The binder, an antibody Fv, covers a mostly helical face of a carrier domain-containing protein from Myroides. This surface mixes hydrophobic side chains with polar and charged ones, and takes in some adjoining loop residues.

Target: MQLVRQLEKDFQLSVASDLIFNAQTAEELVVETQFFLEKVAVNTPAKFSSLLYRIDVAEADINNLQAGNLAEYLEQVTFLVLKREFQKVYIRNTL

Starting design: VH: QVQLQESGPGLVKPSQTLSLTCTVSAYSNINGYFWNWIRQHPGKGLEWIGYILADVLTNYNPSLKSRVTISRDTSKNQFSLKLSSVTAADTAVYYCARLEIPSPLRSWGQGTTLTVSS VL: DIQMTQSPSSLSASVGDRVTITCRASQNIDDYLAWYQQKPGKVPKPLIYSASSLASGVPSRFSGSGSGTDFTLTISSLQPEDVATYFCHQSDVYPMTFGAGTKLELK

Folding the sequences together gives this model.
């Protein structure tokens, strides 16, 4: 719940104010996050870059990605996004 | 600081294919950025040609899509533009540029002039 | 494609004048609007991003305003070095598009 809300907040601020996540499982969340990241990267590169900055994905981690196609690239970006968003929620709950 | 430098032939004949290269320096890994080609016609405004993200996503201006290919050589830290079937209307200064955060298109090369002439 | 209509296409002003340049998008682009300055023989230089945020190293006499479809670049007190062509640029919707430019000259 808190992870989904953190994702919604960051995506709404950078991409679209009415963007909503409907995922109810971890697997659904991975699929849905990747779906939104693909739409943003393909359609609005400036928003994609702004989103990664807002989420605070480390530039070095993005730059070290190796992928043979877009799907592989976005799977890895999705992992980095979810990892960072989880870290934000974890840090908030411990301090 | 990233530095970009365009290189190309300067003069191309009608119907030929233009080939330009952008060399990226001061930053050895370019997978996280959208790398763009933009052109400026004489005495006129700017036209976005297309971008490449890593080696996995390209998009092109619909007005040029049938004639343009953008590709990347990761071993040389370079990306390239090919524009086929050129005409005099393709005469312009060609820039490479990086889409940056938060300021889009902050890092530009110096530009290279292409003239299409018989 | 989103058309970016700049006005005026050119203007002359005196040192110290307040200068206003406008840019209108053919549809809503929120605040994904940037302003660039280009001097003759030089590459475009960013001035304003996100409609109103001043780019690094840009003098405070430059400001941007607007959201949605109507945007304004203002130079509060024109200086001789501000003679240039100014372009607006939208990055909200593919393909990215530019205004035709406003040429600013000294009287």
């Amino acid at each position: 719940m808190q992870l989904v809300r953190q994702l919604e907040k960051d995506f709404q601020l950078s991409v679209a104010s009415d963007l909503i996540f409907n995922a109810q499982t971890a697997e659904e969340l991975v699929v849905e996050t990747q779906f939104f990241l693909e739409k943003v990267a393909v359609n609005t590169p400036a928003k994609f870059s702004s989103l990664l900055y807002r989420i605070d994905v480390a530039e070095a981690d993005i730059n070290n990605l190796q992928a043979g196609n877009l799907a592989e690239y976005l799977e890895q970006v999705t992992f980095l996004v979810l990892k960072r968003e989880f870290q934000k929620v974890y840090i908030r709950n411990t301090l | 600081q990233v530095q970009l430098q365009e290189s190309g032939p300067g003069l191309v004949k009608p119907s030929q294919t233009l080939s330009l290269t952008c060399t990226v320096s001061a930053y050895s890994n370019i997978n996280g950025y959208f790398w763009n080609w933009i052109r400026q016609h004489p005495g006129k405004g700017l036209e976005w040609i297309g971008y490449i993200l890593a080696d996995v996503l390209t998009n092109y201006n619909p007005s040029l899509k049938s004639r343009v290919t953008i590709s990347r050589d990761t071993s040389k830290n370079q990306f390239s533009l090919k524009l086929s079937s050129v005409t005099a209307a393709d005469t312009a200064v060609y820039y490479c540029a990086r889409l940056e955060i938060p300021s889009p298109l902050r890092s530009w090369g110096q530009g290279t002039t292409l003239t299409v002439s018989s | 494609d989103i058309q970016m209509t700049q006005s005026p296409s050119s203007l002359s002003a005196s040192v110290g004048d307040r200068v206003t340049i406008t840019c209108r998008a053919s549809q809503n682009i929120d605040d994904y609007l940037a302003w660039y300055q280009q001097k003759p023989g030089k590459v475009p230089k960013p001035l304003i991003y996100s409609a109103s945020s001043l780019a690094s190293g840009v003098p405070s006499r430059f400001s941007g305003s607007g959201s949605g479809t109507d945007f304004t670049l203002t130079i509060s007190s024109l200086q001789p070095e501000d003679v240039a062509t100014y372009f607006c640029h939208q990055s909200d919707v593919y393909p990215m598009t530019f205004g035709a430019g406003t040429k600013l000259e000294l009287k």

All structures and outcomes here are computed, not measured by experiment. Numbering is sequential along each chain. Binder residues are marked VH or VL, and unmarked residues belong to the target. Each candidate is made from the running best, initially the starting design, and compared with it.

## Candidate 1: VH L53W

In the presence of VH L53W, predicted binding appears diminished. VH Leu53, in CDR-H2, rests against Tyr73. With tryptophan, the complex cannot be modelled reliably, so crowding by the larger ring is only a guess. Leucine stays.

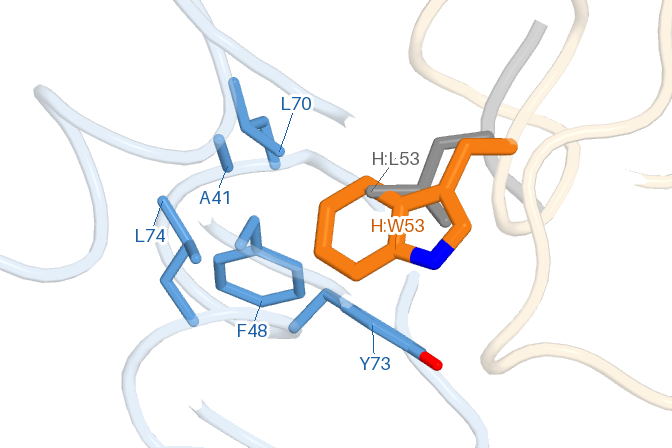
VH L53W near Phe48, Leu70 and Tyr73, with the old side chain gray, the new one orange and target residues blue. Here and below, any dashes link polar atoms that lie close in one sampled model; a bond that most other predictions lack is treated as absent in the text.

## Candidate 2: VH F34Y

VH F34Y probably improves binding, according to the prediction. This CDR-H1 ring keeps its contacts with Pro45 and Phe48, while the added hydroxyl hydrogen-bonds to the backbone of Ala41. VH Ile101 also gains contact with Ser50. Tyrosine seems to suit a hydrophobic patch with exposed backbone at its edge, and it joins the running best.

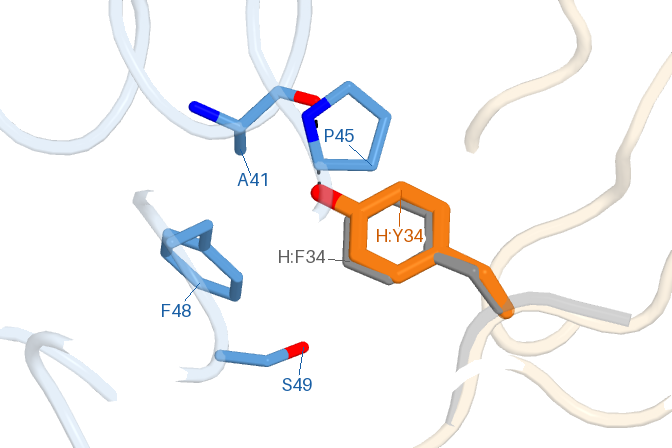
VH F34Y with Ala41, Pro45 and Phe48.

## Candidate 3: VH V56E

The VH V56E variant is predicted to bind less tightly than the running best. VH Val56, in CDR-H2, nestles among Ala67, Asn69, Leu70 and Tyr73, whereas glutamate only grazes Leu70. The binder shifts, bringing CDR-H3 against Leu52 and Tyr53 but costing VH Asn31 contacts with Asn63, Leu65 and Tyr73. A charge probably fits this largely nonpolar spot poorly, and valine stays.

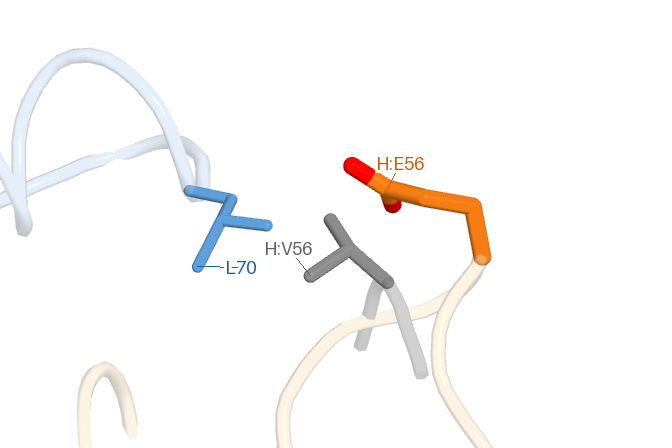
VH V56E near Leu70, with the old binder laid onto the new pose.

## Candidate 4: VH Y33V/Y34N

Predicted affinity for the VH Y33V/Y34N variant goes down sharply. The pair removes neighboring CDR-H1 rings: VH Tyr33 hydrogen-bonds to Glu59 and lies against Asn63, while VH Tyr34 covers Pro45 and Phe48. No dependable structure emerges. The smaller side chains may leave too much surface uncovered, but their effects cannot be separated. Both tyrosines remain.

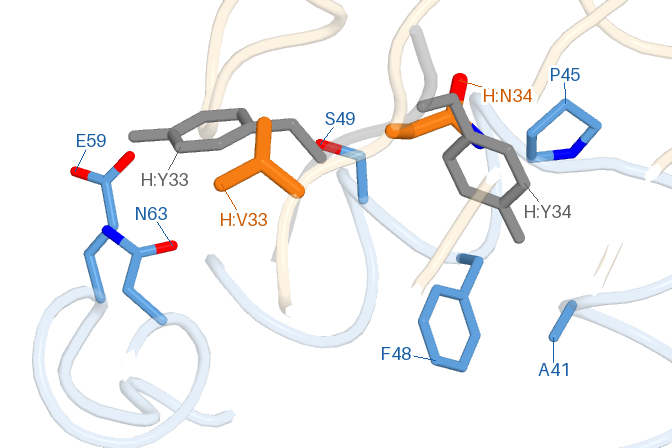
VH Y33V/Y34N with Pro45, Phe48, Glu59 and Asn63.

## Candidate 5: VH Y34L

VH Y34L is predicted to be strongly unfavorable for binding, and is dropped. Leucine is hydrophobic, but has neither a flat ring for Pro45 and Phe48 nor a hydroxyl for Ala41. Its placement is too uncertain to interpret. Since phenylalanine was tolerated here, the ring itself probably matters.

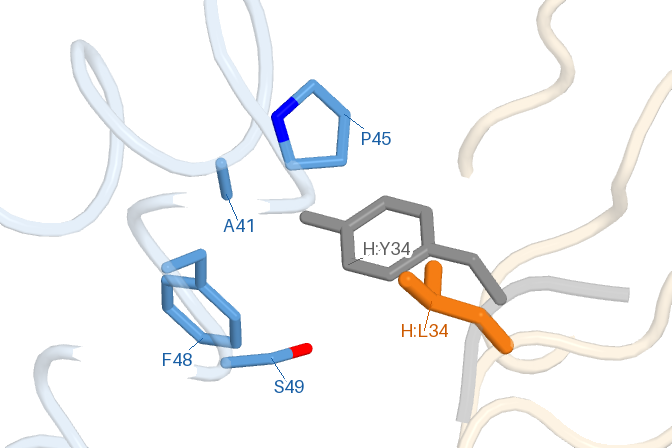
VH Y34L with Ala41, Pro45 and Phe48.

## Candidate 6: VL Y32W

With VL Y32W, predicted binding appears enhanced. VL Tyr32, in CDR-L1, lies against Ala46 and Lys47 and hydrogen-bonds to the Ser14 backbone. Tryptophan gives up that bond, keeps the packing and extends it to Ser50. The broader ring seems to be worth more than the hydrogen bond, and it is carried forward.

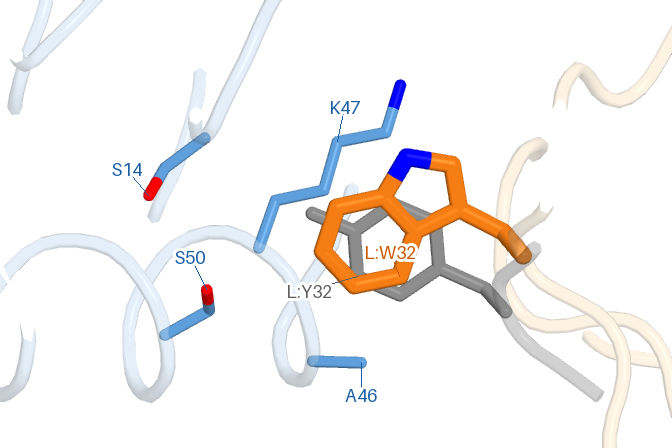
VL Y32W with Ser14, Ala46, Lys47 and Ser50.

## Candidate 7: VH Y51R/L53Y

VH Y51R/L53Y is expected to impair binding severely. In CDR-H2, VH Tyr51 touches Pro45 and hydrogen-bonds to the backbone of Ala41 and Val42, while VH Leu53 meets Tyr73. The variant gives no trustworthy model. A charge beside Pro45, extra bulk beside Tyr73, or both could be responsible. Neither mutation is kept.

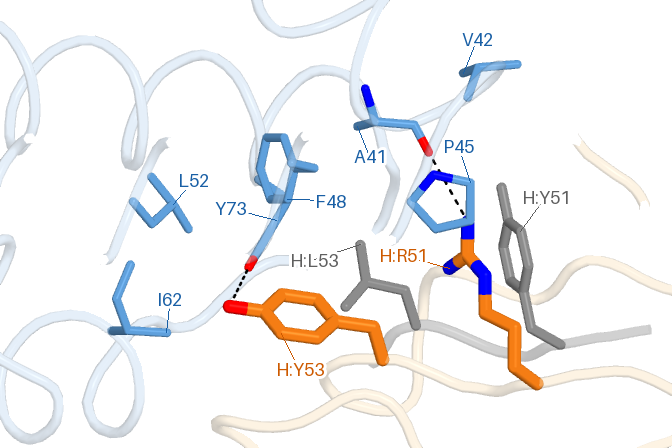
VH Y51R/L53Y with Ala41, Val42, Pro45 and Tyr73.

## Candidate 8: VH L99K with VL Y94L

The VH L99K/VL Y94L variant is predicted to bind far less tightly than the running best, and is set aside. VH Leu99, in CDR-H3, covers Pro45 and Ala46, and VL Tyr94, in CDR-L3, leans on Asn43. The new arrangement is unresolved. Burying lysine against nonpolar residues would be costly, though the lost VL ring may also contribute.

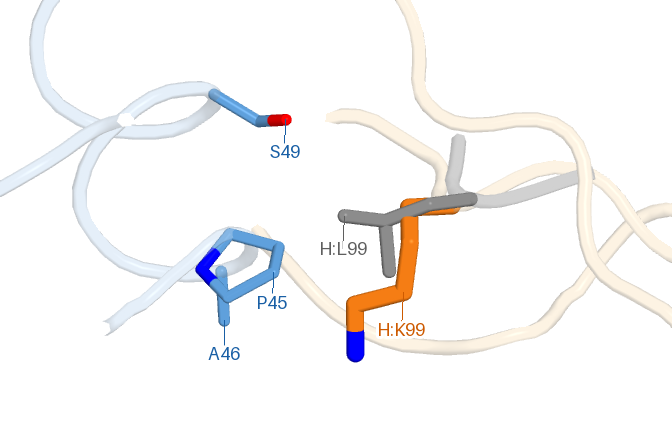
VH L99K with Pro45, Ala46 and Ser49.

## Candidate 9: VH G32A/Y51H

Predicted affinity for VH G32A/Y51H falls steeply. VH Ala32, in CDR-H1, reaches Ile62 but lacks the backbone hydrogen bond that glycine made to Asn63. VH His51 still meets Pro45, without tyrosine's bonds to Ala41 and Val42. Nearby, VH Asn29 gains a bond to Asn63 and VH Val56 leaves Ala67. These changes do not show which mutation costs more, and both are discarded.

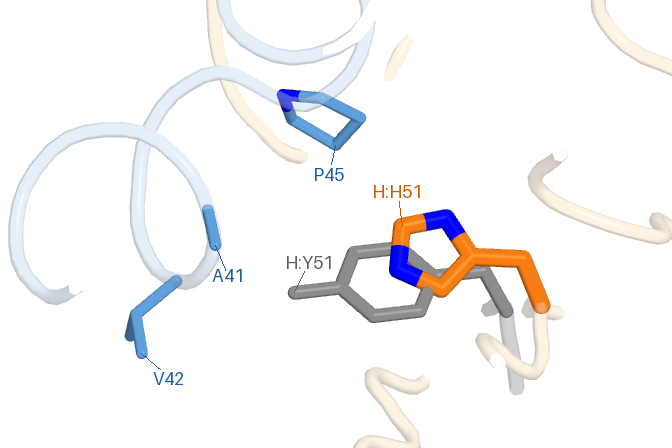
VH Y51H with Ala41, Val42 and Pro45.

## Candidate 10: VH I30T/I101Y

VH I30T/I101Y is computed to be favorable for binding, and both mutations enter the running best. VH residue 30, in CDR-H1, only brushes Asn63 before and after. In CDR-H3, VH Ile101 touches Ser49 and Tyr53, and tyrosine takes in Ser50 as well. VH Asn31 gains a backbone bond with Asn63, and VH Pro104 meets Ala46. A ring with a polar tip plausibly suits this serine-lined surface, but neither mutation is tested alone.

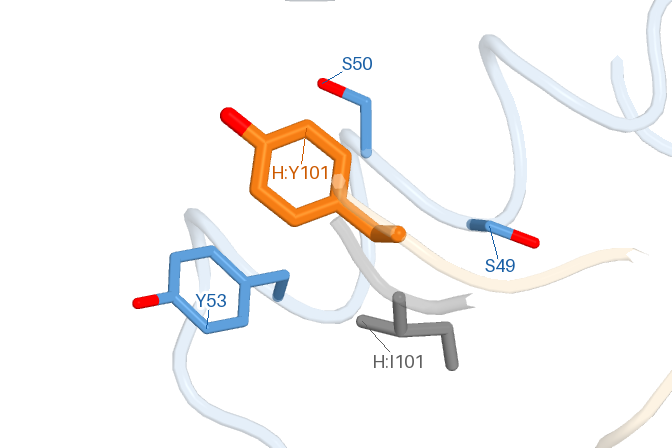
VH I101Y with Ser49, Ser50 and Tyr53.

## Candidate 11: VH L57V with VL D92S

In the presence of VH L57V/VL D92S, modelled binding appears diminished. VH Leu57, in CDR-H2, spans Val42 and Leu70, but the shorter valine reaches only Val42. In CDR-L3, VL Ser92 keeps the backbone hydrogen bond to Lys47 and loses aspartate's salt bridge. VH Tyr51's bond to Ala41 and VH Val56's contact with Ala67 also go. Lost reach or lost charge could explain the result, and the pair is dropped.

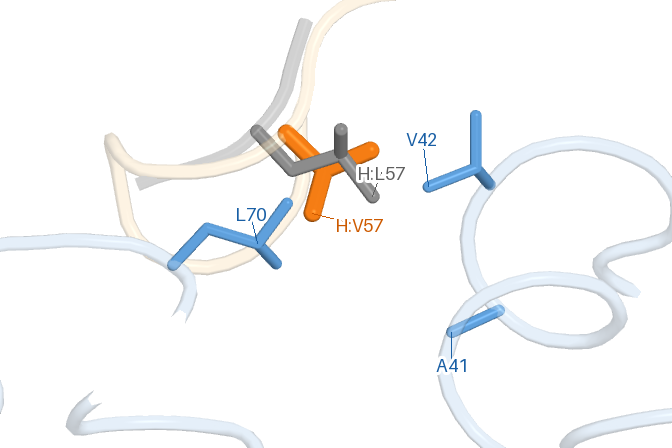
VH L57V with Ala41, Val42 and Leu70.

## Candidate 12: VH Y33W

VH Y33W probably makes little difference to predicted binding. Tryptophan abandons tyrosine's contacts with Glu59 and Asn63 and settles among Phe48, Ser49, Leu52 and Ile62. VH Arg98 forms a salt bridge with Glu59, and the hydrogen bonds of VH Asn31 and VH Gly32 rearrange. Gains and losses seem to cancel, so the running best keeps tyrosine.

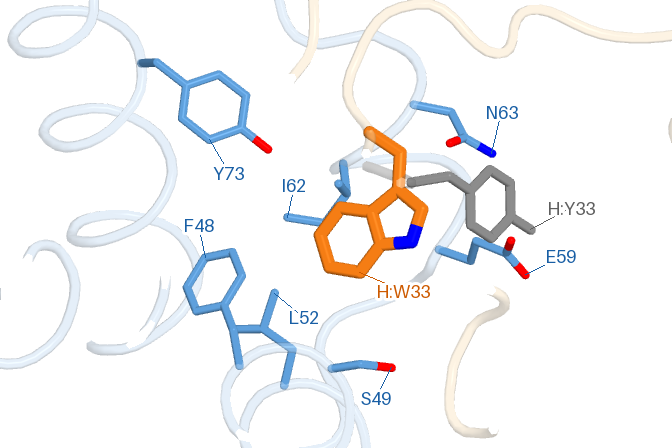
VH Y33W with Phe48, Leu52, Glu59 and Ile62.

## Candidate 13: VH Y34F with VL D92P

The VH Y34F/VL D92P variant is expected to bind less tightly than the running best, and is not kept. VH Phe34 preserves the packing but cannot hydrogen-bond to Ala41, undoing the gain of candidate 2. VL Pro92, lacking both a charge and an amide hydrogen, loses the salt bridge and backbone bond to Lys47 and only skims the target. VH Pro104 also leaves Ala46. Both mutations may contribute.

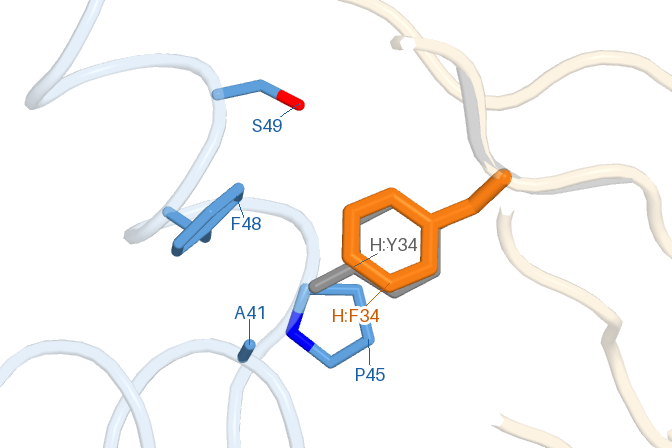
VH Y34F with Ala41, Pro45 and Phe48.

## Candidate 14: VH Y34N/Y101P

Predicted affinity for VH Y34N/Y101P goes down by a wide margin. VH Asn34 loses Ala41 and Phe48 and makes only glancing contact with Pro45 and Ser49. VH Pro101 holds Ser49 and Tyr53 but not Ser50. Backbone bonds from VH Asn31 to Asn63 and from VL Asp92 to Lys47 disappear too. The result fits a need for a ring at VH 34, although proline may share the blame. Both tyrosines stay.

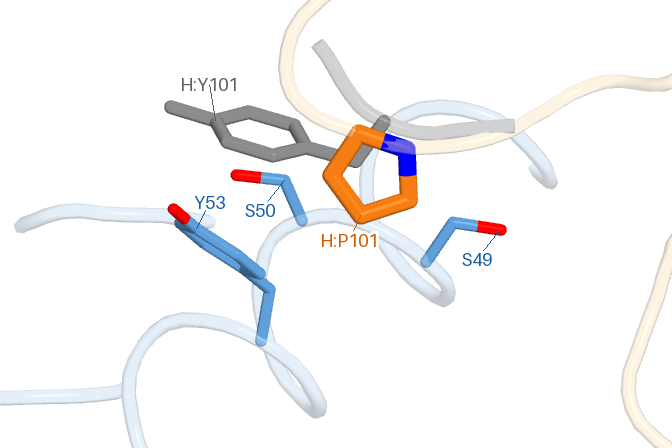
VH Y101P with Ser49, Ser50 and Tyr53.

## Candidate 15: VH T30S

VH T30S has essentially no computed effect on binding. Threonine and serine both sit at the fringe of the interface, just grazing Asn63, so the methyl group apparently adds little. Threonine is retained.

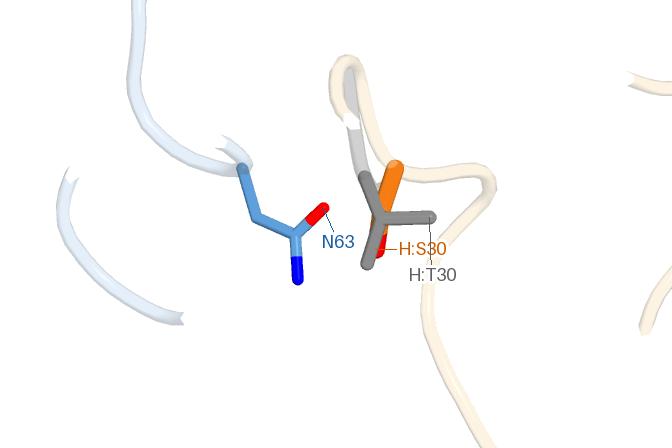
VH T30S beside Asn63.

## Candidate 16: VH V56H

With VH V56H, predicted binding appears weaker. Histidine hydrogen-bonds to the Ala67 backbone and lies along Gly68, Asn69 and Leu70, but loses valine's contact with Tyr73. As with glutamate, a larger, more polar side chain seems a poor substitute for compact hydrophobic packing, even with a new hydrogen bond. Valine remains.

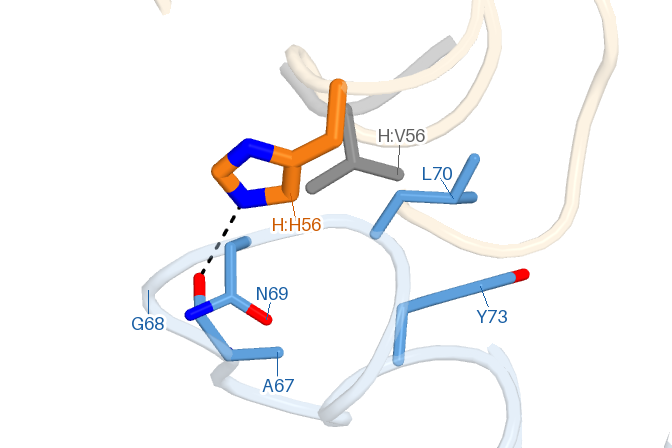
VH V56H with Ala67, Asn69, Leu70 and Tyr73.

## Candidate 17: VH G32F/Y51F

VH G32F/Y51F is predicted to improve binding, and the pair is carried forward. Where glycine had no side chain, VH Phe32 lies against Leu52, Glu59 and Ile62 while keeping the backbone bond to Asn63. VH Phe51 retains Pro45 but gives up the bonds to Ala41 and Val42. VH Asn31 gains Ile62, rearranges its bonds to Asn63 and loses Leu65, and VH Val56 leaves Ala67. Covering more hydrophobic surface plausibly outweighs the losses, though neither mutation is isolated.

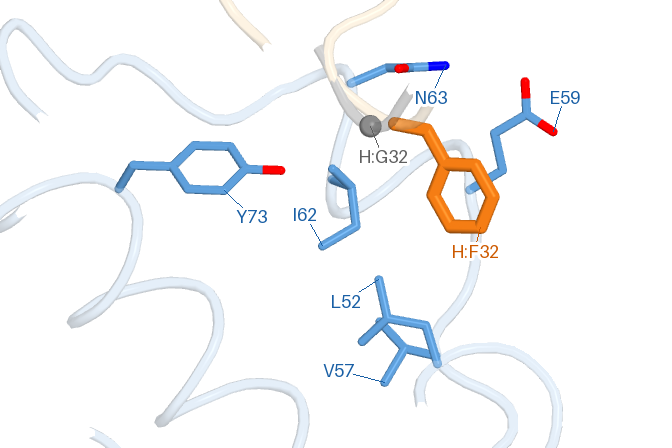
VH G32F with Leu52, Glu59, Ile62 and Asn63.

## What the target wants

Candidate 17 is the best design overall, carrying VH I30T/G32F/F34Y/Y51F/I101Y and VL Y32W. Its interface is modelled with confidence, and its predicted binding is far better than that of the starting design.

Final design: VH: QVQLQESGPGLVKPSQTLSLTCTVSAYSNTNFYYWNWIRQHPGKGLEWIGFILADVLTNYNPSLKSRVTISRDTSKNQFSLKLSSVTAADTAVYYCARLEYPSPLRSWGQGTTLTVSS VL: DIQMTQSPSSLSASVGDRVTITCRASQNIDDWLAWYQQKPGKVPKPLIYSASSLASGVPSRFSGSGSGTDFTLTISSLQPEDVATYFCHQSDVYPMTFGAGTKLELK

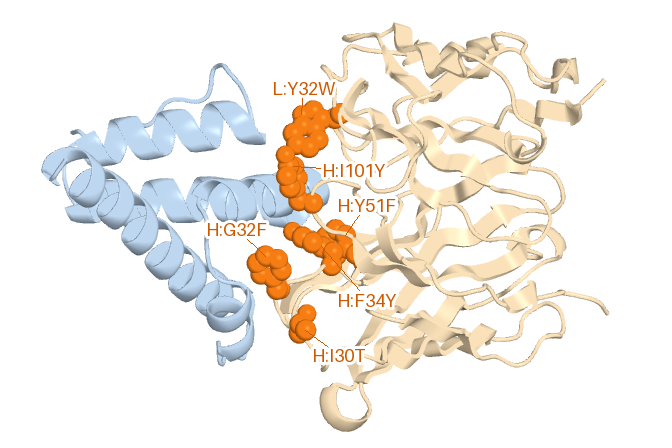
The whole final complex, with the target pale blue, the binder pale orange and side chains that differ from the start as orange spheres.

The predictions favor aromatic rings across the helical face. The clearest cases are tyrosine at VH 34, covering Pro45 and Phe48 while bonding to the Ala41 backbone, and tryptophan at VL 32, against Ala46 and Lys47. Paired mutations also support phenylalanine at VH 32, beside Leu52 and Ile62, and tyrosine at VH 101, along Ser49, Ser50 and Tyr53. VH 51 can use phenylalanine or tyrosine against Pro45, so its hydroxyl appears dispensable, at least alongside VH Phe32. VH 33 accepts tyrosine or tryptophan, and VH 30 threonine or serine.

Around the rings, the predictions favor modest aliphatic side chains: leucine at VH 53 and valine at VH 56 beside Tyr73 and, on evidence from paired mutations only, leucine at VH 57 for Val42 and Leu70 and at VH 99 for Pro45 and Ala46. Similarly indirect evidence supports aspartate at VL 92, opposite Lys47.

The changes to avoid, by these predictions, are losing the ring at VH 34, adding a bulky one at VH 53, and putting a larger polar or charged residue at VH 56. Positive charges at VH 51 and VH 99, both facing Pro45, are also suspect, though each was tried only with another mutation.